The target is TnpV, a bacterial protein, or possibly one domain of it. The site addressed here is mostly helical and rich in glutamate, with nonpolar side chains among the acidic ones. The binder is a nanobody (VHH). All structures and outcomes below are computed predictions, with no experimental confirmation.

Target sequence: MAEQIYLTQYGLMAERHWREFLPAMVREMEANGTLMEALFEAQEITLDEMEALTRQLETEQKMTPQQAHDTAWEMIRERYILLPPEES

Starting nanobody: AVQLQASGGGFVQPGGSLRLSCAASGFTFSILAMGWFRQAPGKEREFVSAIFWRSGSAYYADSVKGRFTISRDNSKNTVYLQMNSLRAEDTATYYCAATTRLNVVSLENYDYWGQGTQVTVSS

Predicted structure:
């Protein structure tokens, strides 16, 4: 049960980014006990959106798999993982 | 557009139980969590419970912890709130809500709201 939530590439990236650039949000989530689950949710939705968008770019724009991946990442990376920094 | 329909409210005596349901239509891929909030007359709307959609992890306000259980059925885009050991202070209109943001306890992060369902606990 406790081992059902793992952070992988996107979740670890989000944790590093949020701790550095969104420390107030991290403090709130730690106080609420929601940080790990929020990171996991950000990771999982990013995986879902990346899969959907790369498939679309490959089929509709005839991109190679690598081109589709890189383009999708540019479009998705700031939605959940690389959130805009908090104002100081 | 996401639309939320809450149901299951009613009248109950202290110590009783109710189960609320909230069905989502137009549910989008980007919804990260659903939650329940409540508002008693003359009071501000307050957080009750939330559930992260993908993990199913649940969070509760201290005032309801141990008495209320939130759950979801992903196949029906529906969230439930099982309310046990009800007290007079639980009397309120209960609203379900959905968010695309990651801080799930903050009222201001919820952009999609249902009409509400009345829960009345009276001796």
């Amino acid at each position: 049960m406790a081992e059902q939530i793992y952070l992988t590439q996107y979740g670890l990236m989000a944790e590093r980014h949020w701790r550095e650039f969104l420390p107030a949000m991290v403090r709130e989530m730690e106080a609420n006990g929601t940080l790990m689950e929020a990171l996991f949710e950000a990771q999982e939705i990013t995986l879902d959106e990346m899969e959907a968008l790369t498939r679309q770019l490959e089929t509709e724009q005839k991109m190679t798999p690598q081109q589709a991946h890189d383009t999708a990442w540019e479009m998705i990376r700031e939605r959940y993982i690389l959130l805009p920094p908090e104002e100081s | 557009a996401v639309q939320l329909q809450a149901s299951g409210g009613g009248f109950v005596q202290p110590g009783g139980s109710l189960r609320l349901s909230c069905a989502a239509s137009g549910f989008t891929f980007s919804i990260l969590a659903m939650g329940w909030f409540r508002q008693a007359p003359g009071k501000e709307r307050e957080f009750v419970s939330a559930i992260f959609w993908r993990s199913g992890s649940a969070y509760y306000a201290d005032s309801v912890k141990g008495r209320f259980t939130i759950s979801r059925d992903n196949s029906k885009n529906t969230v439930y709130l099982q309310m046990n050991s009800l007290r007079a202070e639980d009397t309120a209109t209960y609203y379900c809500a959905a968010t695309t943001r990651l801080n799930v306890v903050s009222l201001e992060n919820y952009d999609y709201w249902g009409q509400g369902t009345q829960v009345t606990v009276s001796s």

Residues are numbered sequentially along each chain, not by an antibody scheme. Initially, the nanobody's CDR2 lies along the target helix running past Glu37, Glu41 and Asp48. CDR1 meets target Ile45, Glu49 and Tyr80, while CDR3 reaches Trp18, Glu28 and Asn32. Each variant is made from, and compared with, the template, meaning the best design so far.

With F52P, W53T and S57D in CDR2, the modelled interface deteriorates sharply. No reliable pose emerges, so the new contacts are unknown. Removing the ring that covers target Thr34, Glu37, Ala38 and Glu41 could be costly, as could placing an acid beside Glu37, but the effects cannot be separated.

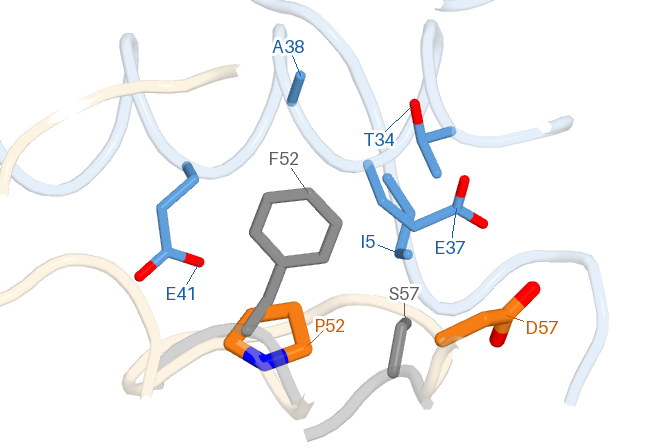
F52P and S57D, laid onto the template's pose near target Glu37, Ala38 and Glu41, with old side chains gray, new ones orange and target residues blue. These views use one predicted model apiece and draw its polar contacts as dashes; the discussion ignores those that don't recur across predictions.

N103D, in CDR3, is predicted to be damaging. Binder Asn103 hydrogen-bonds to target Glu28, whereas aspartate, similar in shape but negative, probably repels it. The backbone hydrogen bond from binder Trp53 to target Glu41 also disappears.

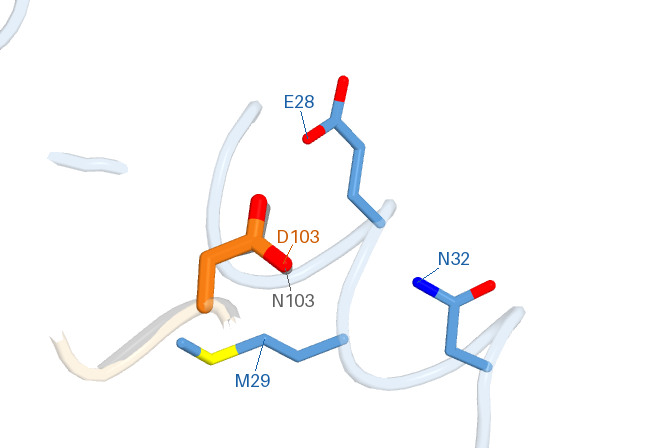
N103D beside target Glu28, Met29 and Asn32.

Combining L32Y, S57W and V105D, one in each CDR, makes predicted binding much weaker. In the template, Leu32 rests against target Glu41, Ile45 and Tyr80, Ser57 against target Glu37, and Val105 against target Asn32. The variant cannot be placed with confidence, perhaps because of the added bulk or negative charge.

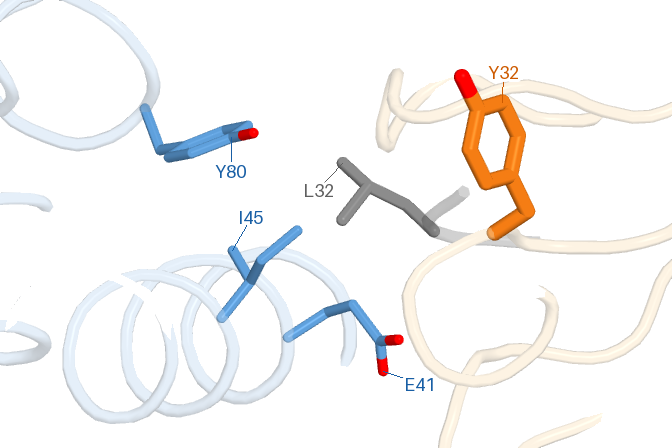
L32Y, overlaid on the template's pose, with target Glu41, Ile45 and Tyr80.

After R54E in CDR2, the modelled interface deteriorates. Binder Arg54 forms a salt bridge with target Asp48. Glutamate keeps the backbone hydrogen bond to target Glu41, but loses touch with Ile45 and brings a like charge up to Asp48. Exchanging attraction for repulsion is the likely cost.

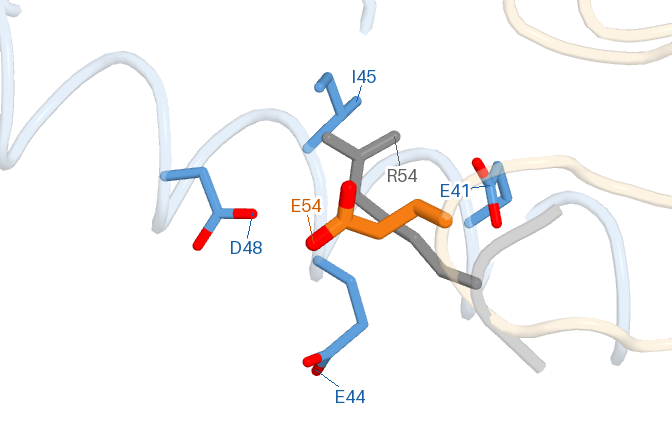
R54E alongside target Glu41, Glu44, Ile45 and Asp48.

F29N in CDR1, with S55Y and S57N in CDR2, is predicted to be severely damaging. Binder Phe29 ordinarily touches target Glu49, while the serines sit against target Glu37, Phe40 and Glu41. Tyrosine may be too large so close to the helix, though there is no dependable pose to show it.

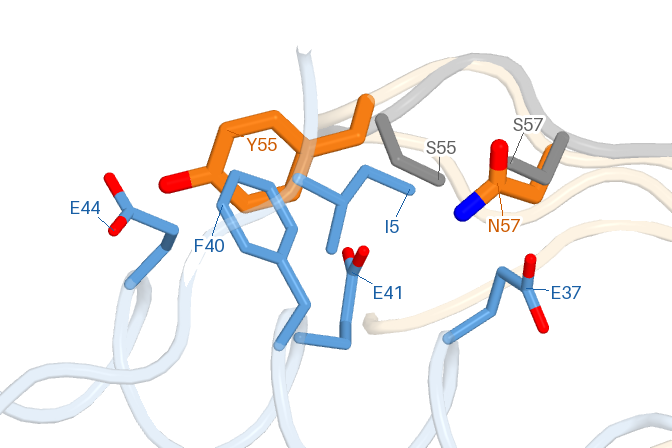
S55Y and S57N, superimposed on the template's pose near target Glu37, Phe40 and Glu41.

For F29L and L32Y in CDR1 plus N109S in CDR3, predicted binding is weaker. The CDR1 replacements alter side chains facing target Glu41, Ile45, Glu49 and Tyr80, while binder Asn109 has no lasting contact to lose. The variant's placement is uncertain, leaving the cause open.

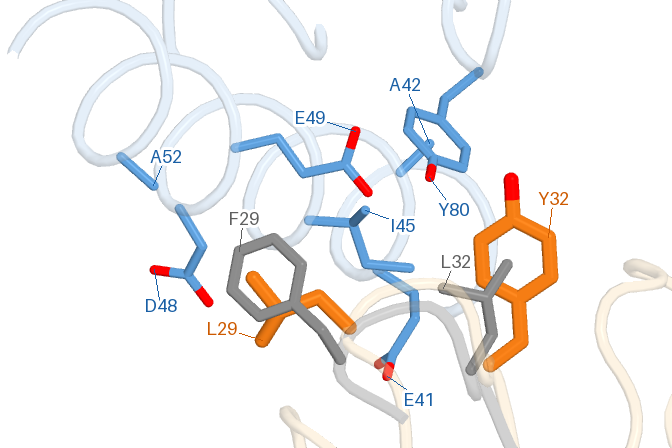
L32Y and F29L near target Ile45, Glu49 and Tyr80.

The CDR3 replacement L102M gives weaker predicted binding. Binder Leu102 sits in a largely nonpolar patch formed by target Trp18, Ala38, Glu41 and Ala42. Methionine reaches Tyr80 but gives up Ala38 and Glu41, suggesting that a slender, flexible chain fills this space less well.

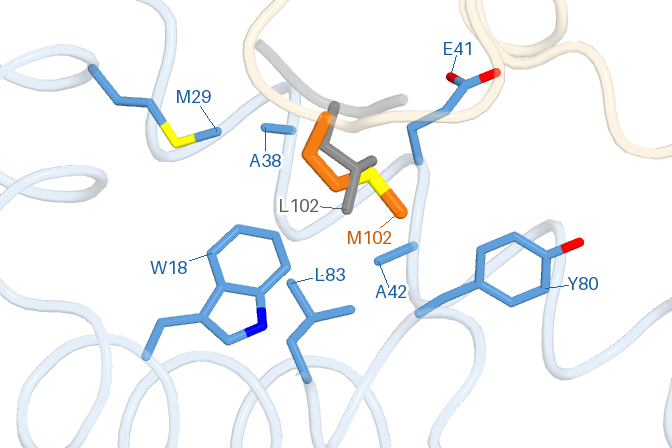
L102M among target Trp18, Ala38, Ala42 and Tyr80.

With S30D in CDR1 and W53R and S55T in CDR2, the modelled interface improves greatly, and this variant becomes the template. Binder Thr55 keeps serine's backbone hydrogen bond to target Glu41, adds one from its side chain, and extends its packing from Phe40 to Glu41 and Glu44. Next to it, binder Arg54 gains a salt bridge to target Glu44.

Binder Arg53 only grazes the target and lacks tryptophan's backbone bond to Glu41, though its charge may suit the acidic surroundings. Binder Asp30 makes no persistent contact, where serine made only marginal ones. Threonine offers the most visible explanation, but no single replacement can be credited.

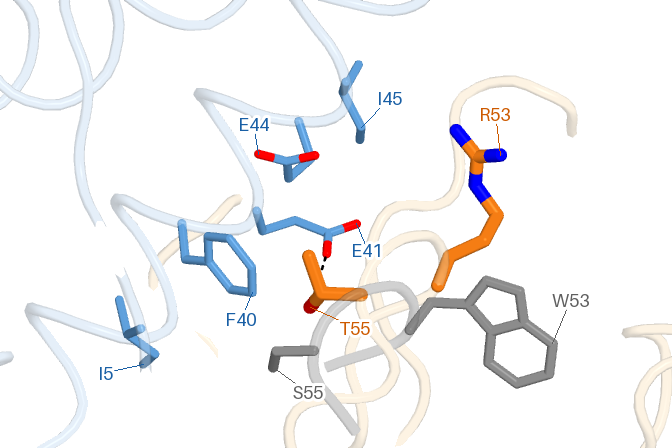
S55T and W53R beside target Phe40, Glu41, Glu44 and Ile45.

R54T and T55V in CDR2, with L102R in CDR3, leave predicted binding far weaker. No trustworthy pose results. The replacements remove the charge that pairs with target Glu44 and Asp48, take away the hydroxyl that bonds to Glu41, and introduce a charge at the nonpolar patch by Trp18. Any of these could contribute.

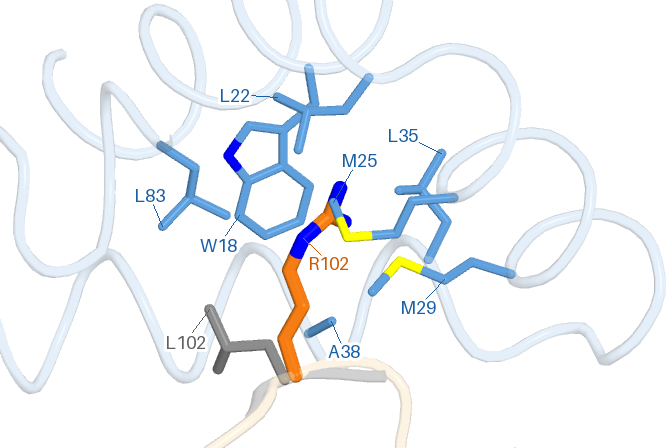
L102R, laid onto the template's pose among target Trp18, Met29, Ala38 and Leu83.

The combination F52Y, R54Y and N103D is predicted to be strongly damaging. Binder Tyr54 still lies along the helix and hydrogen-bonds to target Asp48, but cannot form arginine's salt bridges. Binder Tyr52 loses target Ala38, and Asp103 again faces the like charge of target Glu28. Poorer charge matching is a plausible part of the loss.

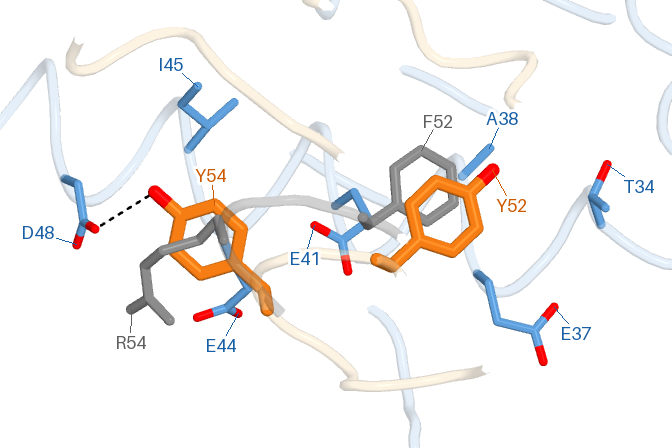
R54Y and F52Y with target Glu37, Ala38, Glu41, Glu44 and Asp48.

L102F, in CDR3, is predicted to be advantageous and is carried forward. Phenylalanine retains the template leucine's contacts with target Trp18, Glu41 and Ala42, and adds Ala38, Tyr80 and Leu83. Since methionine is also nonpolar yet fares worse than leucine, the benefit probably comes from a broad, rigid ring that spans the patch.

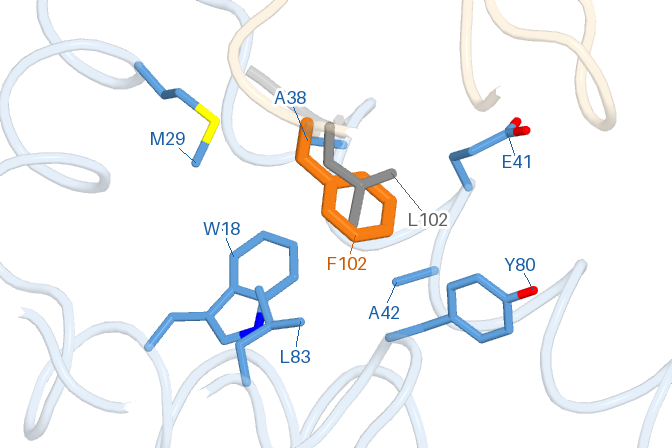
L102F among target Trp18, Ala38, Ala42, Tyr80 and Leu83.

When F52T and R53L in CDR2 join S106I in CDR3, the modelled interface deteriorates greatly. Binder Thr52 hydrogen-bonds to target Glu41 but leaves Glu37 and Ala38 without the ring's cover. Binder Leu53 lacks the backbone bond to target Glu41 that Arg53 makes in the current template. Binder Ile106 presses against target Glu28, which loses its hydrogen bond to binder Asn103. The new contacts apparently do not repay these losses.

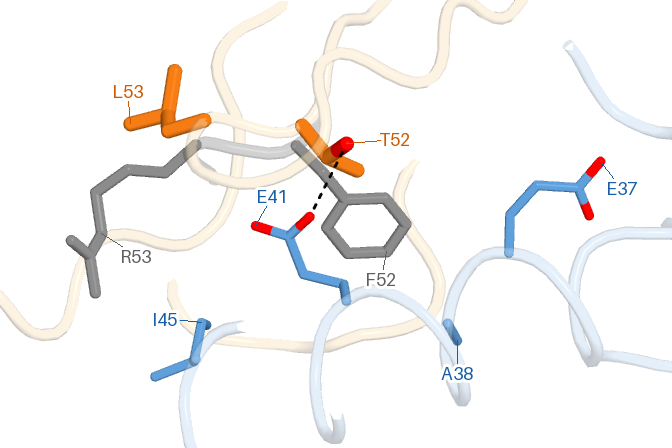
F52T and R53L near target Glu37, Ala38, Glu41 and Ile45.

L32A, Y59F and F102R, spread over the three CDRs, make predicted binding much weaker. The template uses Leu32 against target Tyr80, Tyr59 against target Thr34, and Phe102 in the nonpolar patch. As with the earlier variant carrying Arg102, no convincing pose is found. That fits a penalty for burying charge, although neither variant isolates it.

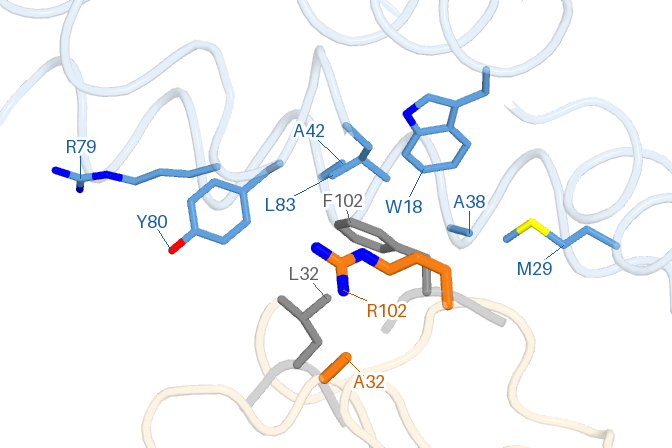
F102R and L32A with target Trp18, Ala42, Tyr80 and Leu83.

With S57I in CDR2 and V105L and S106R in CDR3, predicted binding is stronger, and all three enter the template. Binder Arg106 forms a salt bridge with target Glu28, which serine scarcely reaches. Binder Leu105 keeps valine's contact with target Asn32 and extends to Thr34, while binder Ile57 lies against target Glu37 as serine does. Charge pairing and fuller packing may both help.

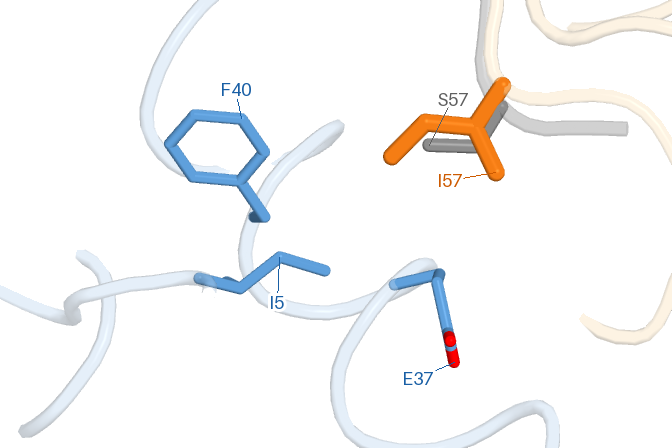
S57I beside target Ile5, Glu37 and Phe40.

On its own, F52V in CDR2 is predicted to be severely damaging. The ring that covers target Glu37, Ala38 and Glu41 is gone, and the nanobody no longer has a well-defined pose. Valine is nonpolar too, so this position seems to need the reach and flat surface of an aromatic side chain.

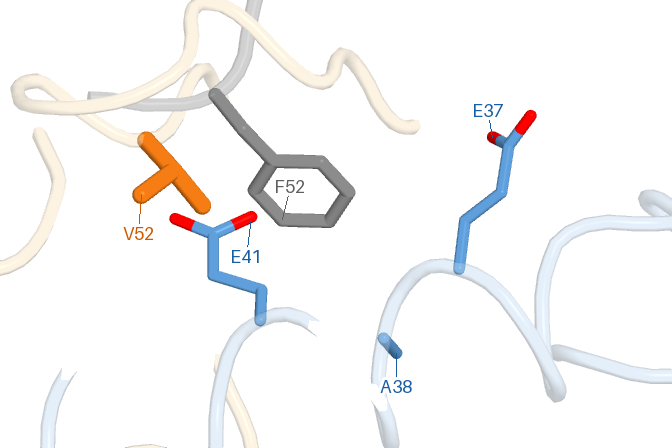
F52V with target Glu37, Ala38 and Glu41.

Under T55S and I57E in CDR2 and L105T in CDR3, the modelled interface deteriorates sharply. Binder Ser55 retains only the contact with target Phe40, losing the hydrogen bonds to Glu41, and binder Glu57 sets a negative charge beside target Glu37. Binder Thr105 gains a hydrogen bond to target Asn32 but lets go of Thr34. Target Glu41 and Glu44 also lose their bonds to binder Arg53 and Arg54, respectively, suggesting that CDR2 sits less snugly overall.

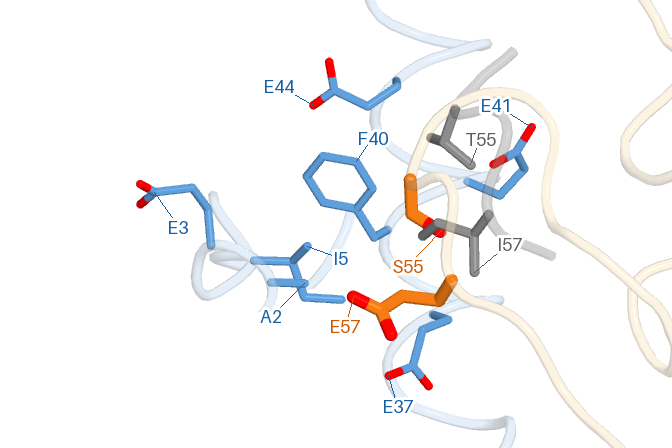
T55S and I57E near target Glu37, Phe40, Glu41 and Glu44.

T55N in CDR2, together with N103F and L105H in CDR3, yields far weaker predicted binding. Phenylalanine cannot supply the hydrogen bonds that binder Asn103 now makes to target Glu28 and Asn32, and the other replacements alter side chains fitted against target Glu41 and Thr34. Without a reliable pose, the blame cannot be apportioned.

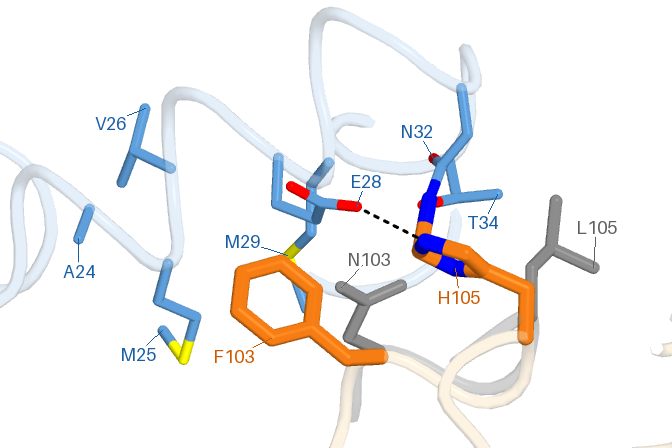
N103F and L105H beside target Glu28, Met29, Asn32 and Thr34.

F52W, in CDR2, is predicted to be tolerated, with essentially no change, and the template keeps phenylalanine. Tryptophan covers the same target residues, Glu37, Ala38 and Glu41. Elsewhere, binder Ile57 picks up target Phe40 and binder Phe102 loses target Glu41. In contrast to valine, the larger ring appears to preserve the packing that matters.

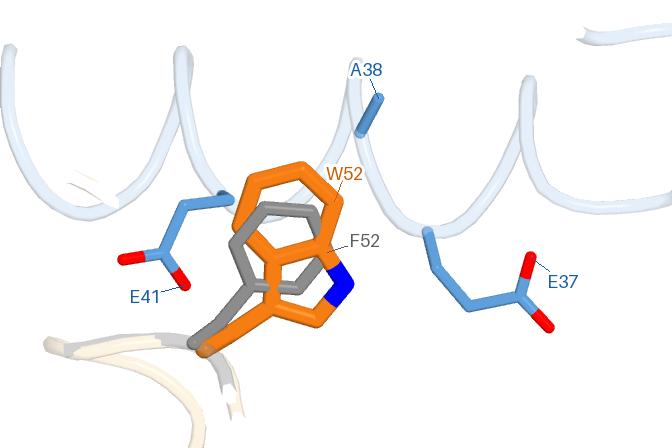
F52W with target Glu37, Ala38 and Glu41.

The best design overall carries S30D, W53R, S55T, S57I, L102F, V105L and S106R. Its interface is modelled with confidence, and its predicted binding is much stronger than the starting nanobody's.

Final sequence: AVQLQASGGGFVQPGGSLRLSCAASGFTFDILAMGWFRQAPGKEREFVSAIFRRTGIAYYADSVKGRFTISRDNSKNTVYLQMNSLRAEDTATYYCAATTRFNVLRLENYDYWGQGTQVTVSS

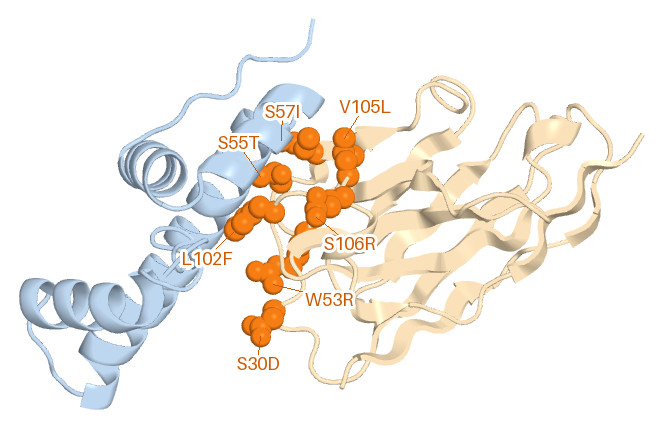
The whole final complex, with the target pale blue, the binder pale orange and side chains that differ from the start as orange spheres.

Against this target, the predictions favor aromatic anchors surrounded by partners for the acidic side chains. Binder position 52 does best with phenylalanine or tryptophan over target Ala38, and position 102 with phenylalanine in the patch lined by target Trp18, Tyr80 and Leu83. Binder Arg54 pairs with target Glu44 and Asp48, and binder Asn103 offers a neutral hydrogen-bond donor to target Glu28. Single replacements support each of these preferences.

Other favored features have support only in combination: binder Thr55 bonding to target Glu41 alongside the CDR2 backbone, binder Arg106 pairing with target Glu28, and nonpolar packing from binder Ile57 and Leu105. The predictions argue against acids at binder positions 54 and 103, a small side chain at 52 and methionine at 102. Less directly, they also disfavor an acid at 57 and arginine at 102, so positive charge looks most useful where it faces a target carboxylate.